Researcher: The target is an ESAT-6-like protein from Mycobacteriaceae: MGMDNSLRVDPDVLDHGAAQLHAAHDAIQAALSRAHDSHETLQGAWRGRTADVGAQMWTDVHDKFRRHLDALADNATKLSVAAGLYRGQDASSGADIAQQM

The starting design is a 94-residue minibinder: SRKAAKAAQSFVDAVDEIFKVLLKKPLSDDRKKQIKKIYKAFKKHKKIADKYIKKLEKLAEEENPDEEEVEETENEIFAKISIIAVLLKILEDN

The predicted pose of the binder on its target:
């Protein structure tokens, strides 16, 4: 069983992936917040029977989308944690190899 | 009214931004095809919503707009916003 350097994960690639997920999360969260605020404004302007039905449907959609965004942020955090673990593992592996030689 | 037209435009533009960000992500071919299909339906309804929003803006500029025409225009916009919310639900469910 030998070491295979082609299997090592580059922590900078993981950090880049985490940054991309955070940027996507931030962009979607901002747009979702604008859509929510706009929908509430429309409800105030359009009082009546149909506005109440639309409010409940939008609340359901908004809540479900927000949960998806939370999962995206969690995945980005996992990538950042993994990058830190791989950086620590590379340092330890390099020290171990030097000692064995 | 003017406030309602601005809010409706902000809503449909914000939803358009959500689709654009999602389609920039690296996605499987199947997921990308699915999102593109929903986005195509969204753009169709947004185009119609934009038309009625512009009509409502013109009505809001009039001194004495026909109240029945204003109400009909607002009802059409509300129907399109409701359809767009359903499209977001379909996107989220898949």
């Amino acid at each position: 069983m030998g070491m295979d350097n082609s299997l090592r994960v580059d922590p900078d690639v993981l950090d880049h992936g985490a940054a991309q997920l955070h940027a996507a999360h931030d962009a979607i969260q901002a747009a979702l917040s604008r859509a929510h605020d706009s929908h509430e404004t429309l409800q105030g302007a359009w009082r009546g029977r149909t506005a109440d039905v639309g409010a409940q449907m939008w609340t359901d959609v908004h809540d479900k989308f927000r949960r998806h965004l939370d999962a995206l942020a969690d995945n980005a955090t996992k990538l950042s944690v993994a990058a830190g673990l791989y950086r620590g593992q590379d340092a330890s592996s390099g020290a171990d190899i030097a000692q064995q030689m | 009214s003017r406030k309602a037209a601005k809010a409706a435009q902000s809503f449909v533009d914000a939803v358009d931004e959500i689709f654009k960000v999602l389609l920039k992500k690296p996605l499987s071919d199947d997921r990308k095809k699915q999102i593109k299909k929903i986005y195509k339906a969204f753009k169709k309804h947004k185009k119609i919503a934009d038309k009625y929003i512009k009509k409502l803006e013109k009505l809001a500029e009039e001194e004495n707009p026909d109240e029945e025409e204003v109400e009909e225009t607002e009802n059409e916009i509300f129907a399109k916003i409701s359809i767009i919310a359903v499209l977001l639900k379909i996107l989220e469910d898949n």

Where is the site?

Modeller: On the target's helices, from Leu21 to Ala45 and Met57 to His68, plus loop residue Trp46. All structures and binding outcomes here are computed, not measured.

Researcher: Each step is compared with the baseline, the best design so far. Is the variant with K3Y and F11M, in binder helix 1, going to bind worse?

Modeller: Yes, it is predicted to. Neither it nor the starting design docks reliably, so contacts cannot say why.

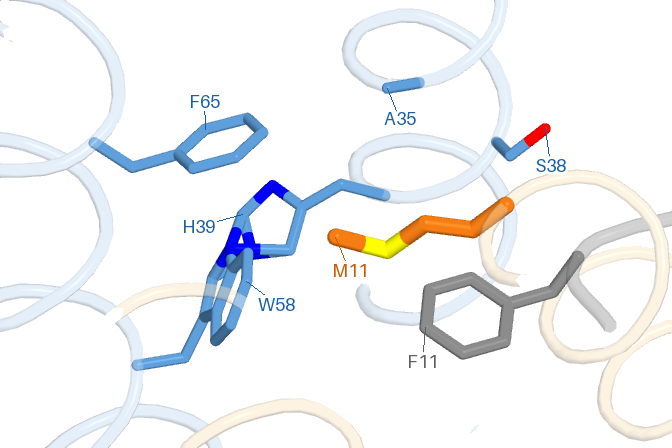
F11M with target Ala35, His39 and Trp58 (old side chain gray, new orange, target blue). Each close-up shows one of several predicted models, with close polar atoms joined by dashes; the text follows the consensus of the predictions, so the two can differ.

Researcher: I'm worried I18V in helix 1 and L88V in helix 3 might wreck binding. Should I be?

Modeller: Yes, binding is predicted to worsen. Both replacements trim hydrophobic side chains, possibly costing packing, though the pose is uncertain.

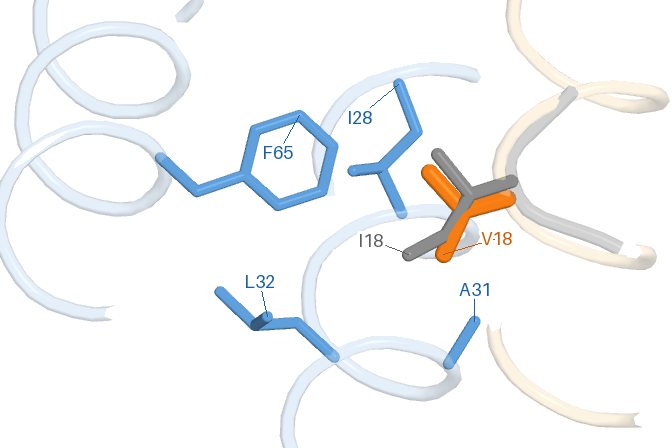
I18V with target Ile28, Leu32 and Phe65.

Researcher: Would you expect L22V, in helix 1, to help engage the target?

Modeller: No, modelled engagement seems unaffected by the shorter side chain, and docking remains unresolved.

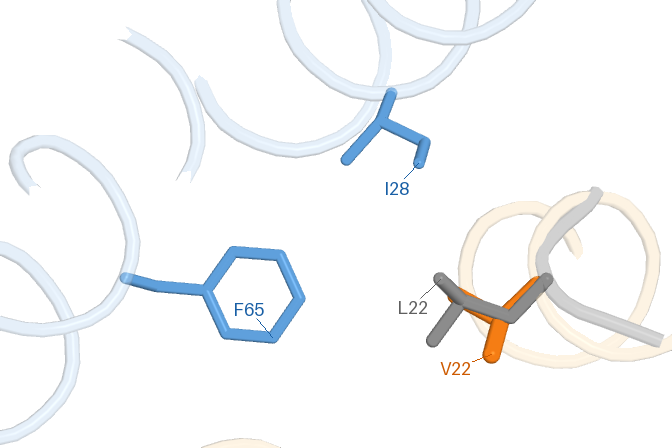
L22V with target Ile28 and Phe65.

Researcher: Is complex formation favoured or disfavoured by E74W and A85L, in helix 3?

Modeller: Neither, in the predictions. The added hydrophobic bulk brings no definite pose.

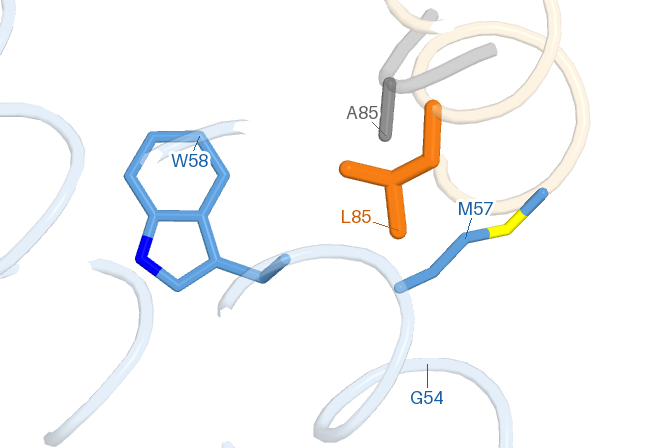
A85L with target Gly54, Met57 and Trp58.

Researcher: Is the F11Y variant going to bind worse?

Modeller: Yes, predicted binding is weaker. There are no dependable contacts, but tyrosine only adds a hydroxyl, so extra polarity or length may be unwelcome here.

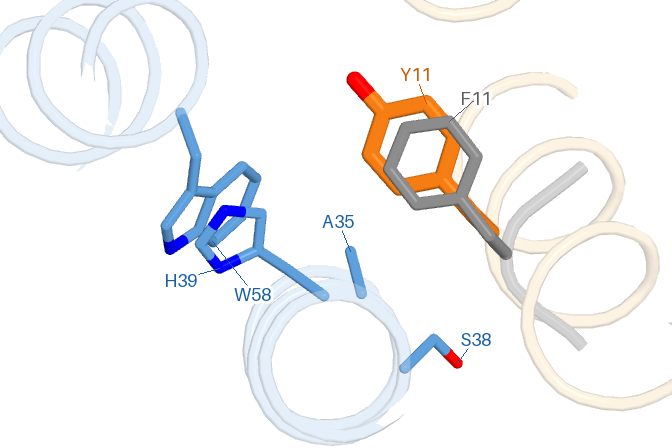
F11Y with target Ala35, His39 and Trp58.

Researcher: Should I worry about E92Q, in helix 3?

Modeller: No, removing that charge seems to leave modelled binding alone. The placement stays unclear.

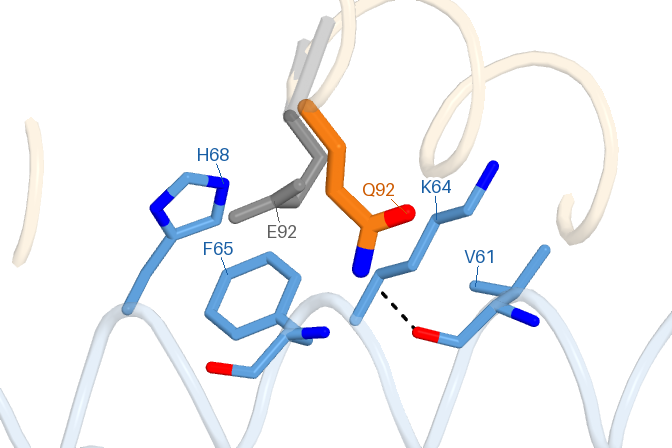
E92Q with target Val61, Lys64 and Phe65.

Researcher: Would you expect S10H, in helix 1, to help?

Modeller: No, computed engagement is about the same with the larger ring, still without a trustworthy pose.

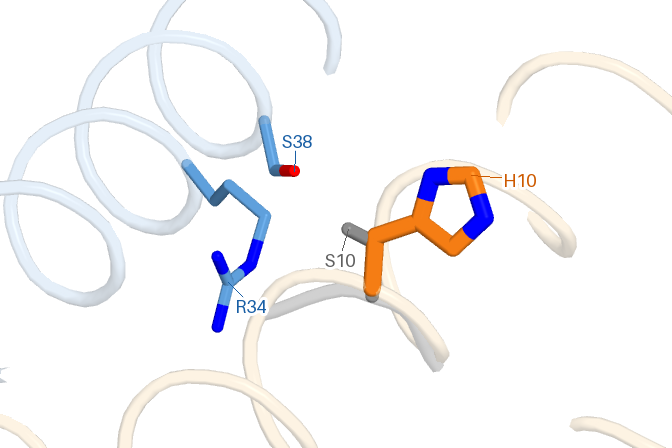
S10H with target Arg34 and Ser38.

Researcher: Do E74V and L91V, in helix 3, favour or disfavour the complex?

Modeller: They are predicted to disfavour it. Contacts offer no explanation, though valine's branching generally suits helices poorly.

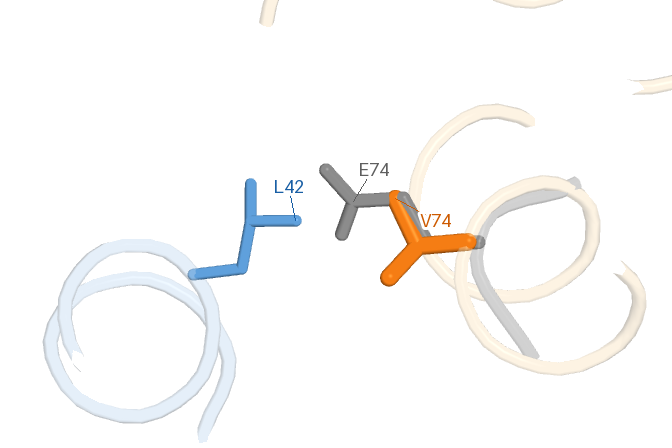
E74V with target Leu42, the old binder laid onto the new pose.

Researcher: Will A14L in helix 1 with I81R in helix 3 bind worse?

Modeller: Yes, that is the prediction. Added bulk or added charge could be responsible; neither design has a pose firm enough to judge.

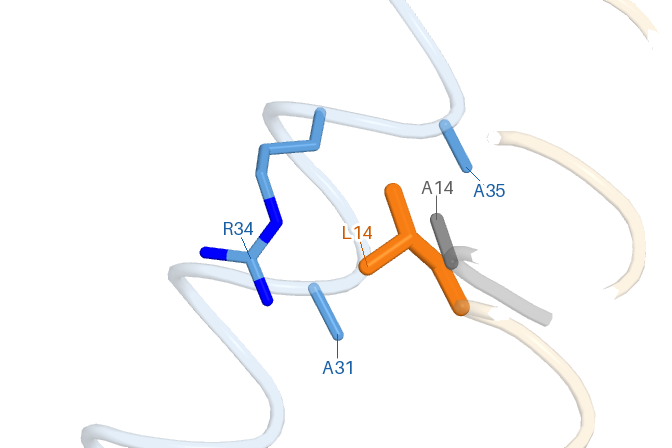
A14L with target Ala31, Arg34 and Ala35.

Researcher: The baseline is still the starting design. Should I fear A4V in helix 1 with K25L in the following loop?

Modeller: No, they should greatly enhance predicted binding, and this becomes the baseline. The pose is now well defined: binder Val4 grazes target Leu42 and Ala45, while binder Leu25 rests on target Ala24. Hydrophobic contact at both ends of helix 1 may anchor it, but neither replacement can be credited alone.

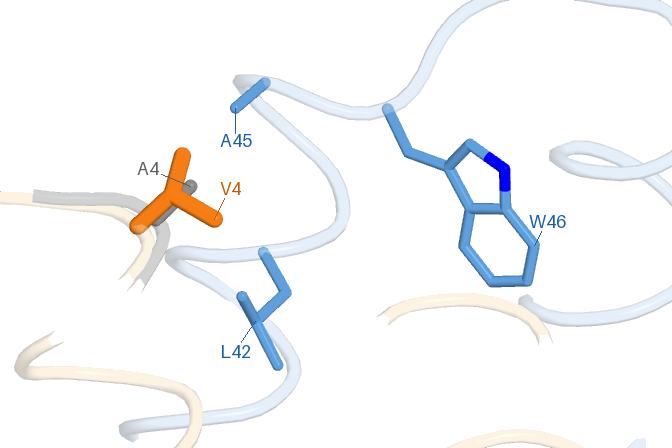
A4V with target Leu42, Ala45 and Trp46.

Researcher: In this baseline, Phe11 lies against target Ala35, His39 and Trp58, and binder Leu22 against target Ile28. Would you expect F11T with L22F to help?

Modeller: No, they are expected to hinder engagement severely. The defined pose disappears, perhaps through losing the ring at 11, crowding at 22, or both.

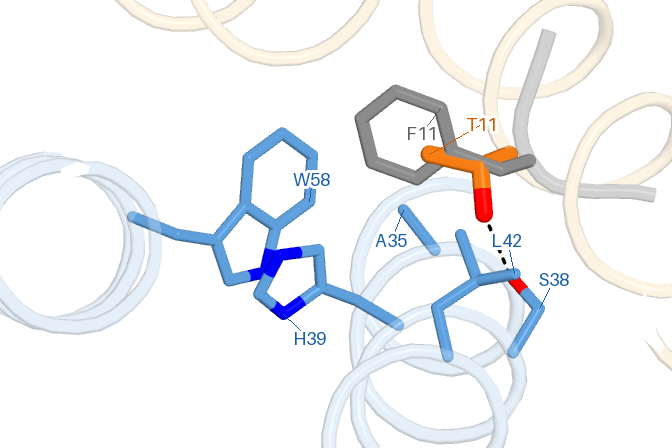
F11T with target Ala35, His39 and Trp58.

Researcher: Binder Ala7, in helix 1, nestles against target Ser38, Thr41 and Leu42. Does A7L favour or disfavour the complex?

Modeller: It strongly disfavours it in the model. The binder no longer docks convincingly, probably because leucine cannot fit where the helices approach so closely.

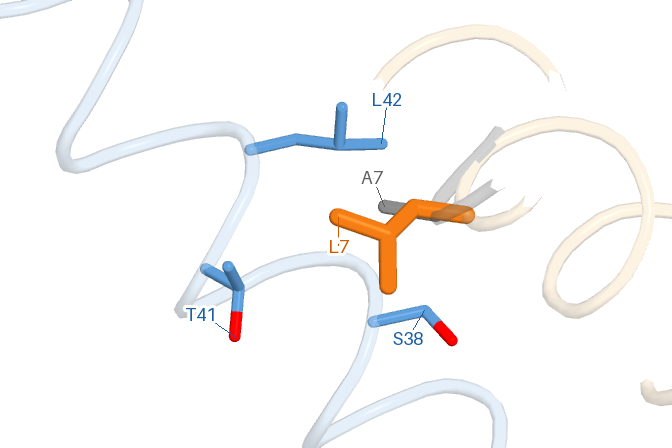
A7L with target Ser38, Thr41 and Leu42.

Researcher: V4I with F11E changes the light contact with target Leu42 and Ala45, and the ring against target Trp58. Will it bind worse?

Modeller: Yes, far worse by prediction. Binder Ile4 meets those two residues more fully, and binder Glu11 hydrogen-bonds to target His39 but loses Trp58. Elsewhere, binder Ala8 gains target Leu42 and binder Glu92 gains target His68, while binder Ala14 loses target Arg34. Putting a charge in an aromatic ring's place probably outweighs the gains.

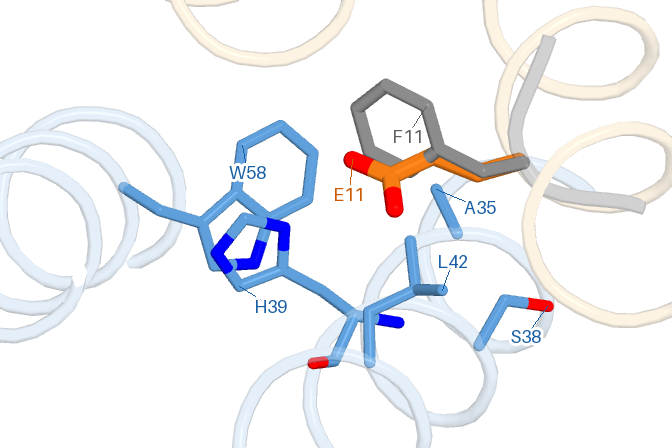
F11E with target Ala35, His39 and Trp58.

Researcher: Binder Ile18 sits among target Ile28, Ala31, Leu32 and Phe65. Might I18E, with F11I beside target Trp58, wreck binding?

Modeller: Yes, predicted binding falls sharply, and no reliable pose remains. A carboxylate likely suits that hydrophobic patch badly, though losing Phe11 may also contribute.

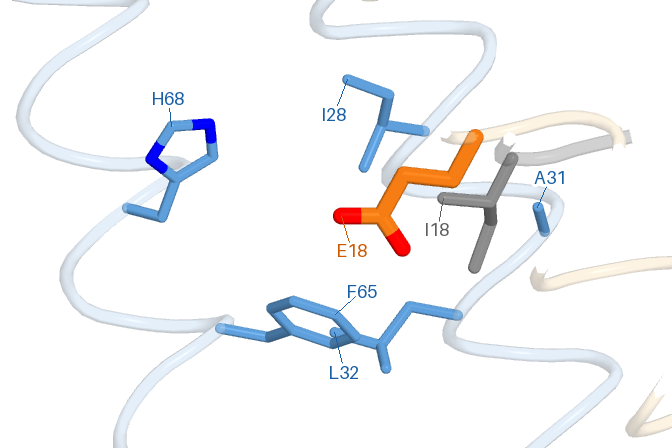
I18E with target Ile28, Ala31, Leu32 and Phe65.

Researcher: Binder Ser10 hydrogen-bonds to target Ser38. Would you expect S10T to help?

Modeller: No, modelled engagement seems unaffected, so the baseline stays. Thr10 leans against target Ser38, which now hydrogen-bonds to the backbone of binder Phe11, apparently an even trade.

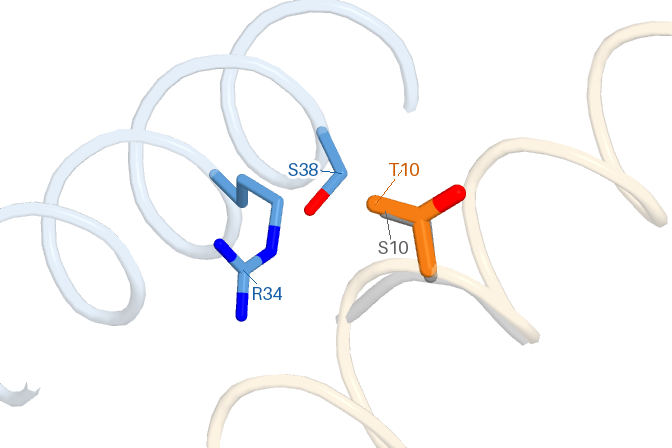
S10T with target Arg34 and Ser38.

Researcher: Returning to Phe11, against target Ala35, His39 and Trp58, and binder Leu22, against target Ile28: do F11L and L22P favour or disfavour the complex?

Modeller: They heavily disfavour it in the predictions. Leu11 keeps target Ala35 and Trp58 but loses His39, binder Pro22 still touches target Ile28, and contacts shift elsewhere. Proline may distort helix 1, and leucine may fill the ring's space poorly.

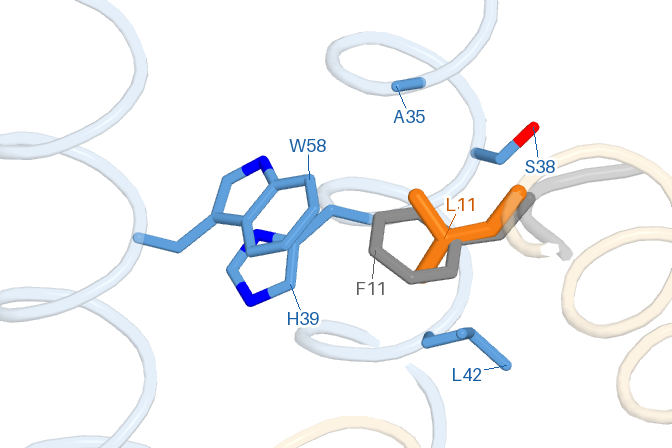
F11L with target Ala35, His39 and Trp58.

Researcher: Binder Ala85, in helix 3, only brushes target Met57, Trp58 and Val61. Is the A85T variant going to bind worse?

Modeller: No, it is predicted to bind better, and becomes the baseline. Thr85 sits snugly against those residues, although binder Lys89 loses target Val61. Threonine probably fills space that alanine leaves open. Leucine here, paired with E74W, shows no gain, but in a design without a settled pose.

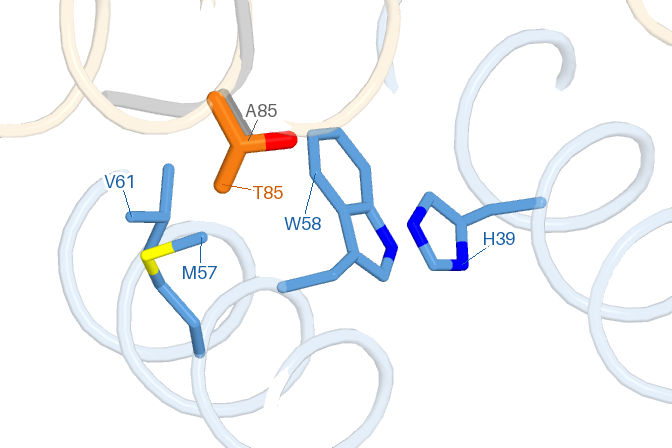
A85T with target Met57, Trp58 and Val61.

Researcher: Which design ranks best overall?

Modeller: The one carrying A4V, K25L and A85T, predicted to bind far better than the start: SRKVAKAAQSFVDAVDEIFKVLLKLPLSDDRKKQIKKIYKAFKKHKKIADKYIKKLEKLAEEENPDEEEVEETENEIFAKISIITVLLKILEDN

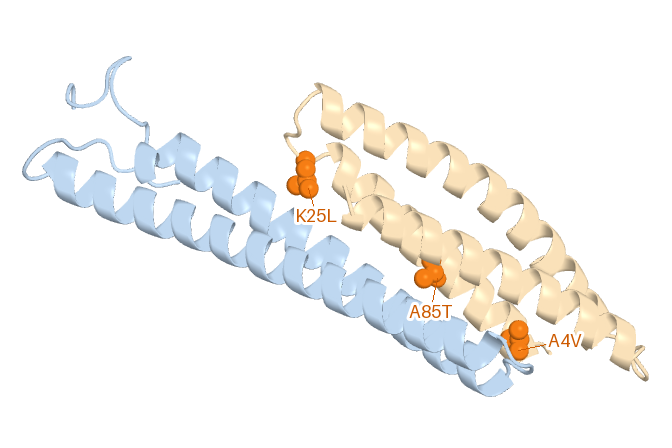
The final complex, target pale blue and binder pale orange, with side chains that differ from the start as orange spheres.

Researcher: So what does this target want from a binder?

Modeller: The predictions favour a largely hydrophobic face across helices 1 and 3. On helix 1, that means small Ala7 against target Ser38, Thr41 and Leu42; aromatic Phe11 against target Ala35, His39 and Trp58; and aliphatic Ile18 in the patch around target Leu32. Binder Ala14, Val21 and Leu22 extend this strip, with Val4 and Leu25 favoured as a pair at its ends.

On helix 3, Phe78 and Ile81 cover target Leu42, modestly sized Thr85 and nonpolar Leu88 meet target Trp58 and Val61, and binder Leu91 meets target Phe65. At the edge, binder Asp93 forms a salt bridge with target Lys64, and binder Glu92 hydrogen-bonds to the backbone of target Phe65.

Binder position 10 appears tolerant. The predictions argue against bulk at 7 and replacing Phe11, although only tyrosine is assessed there alone. On evidence from paired replacements, they also discourage charge at 18 or 81, proline at 22, and shortening Ile18, Leu88 or Leu91.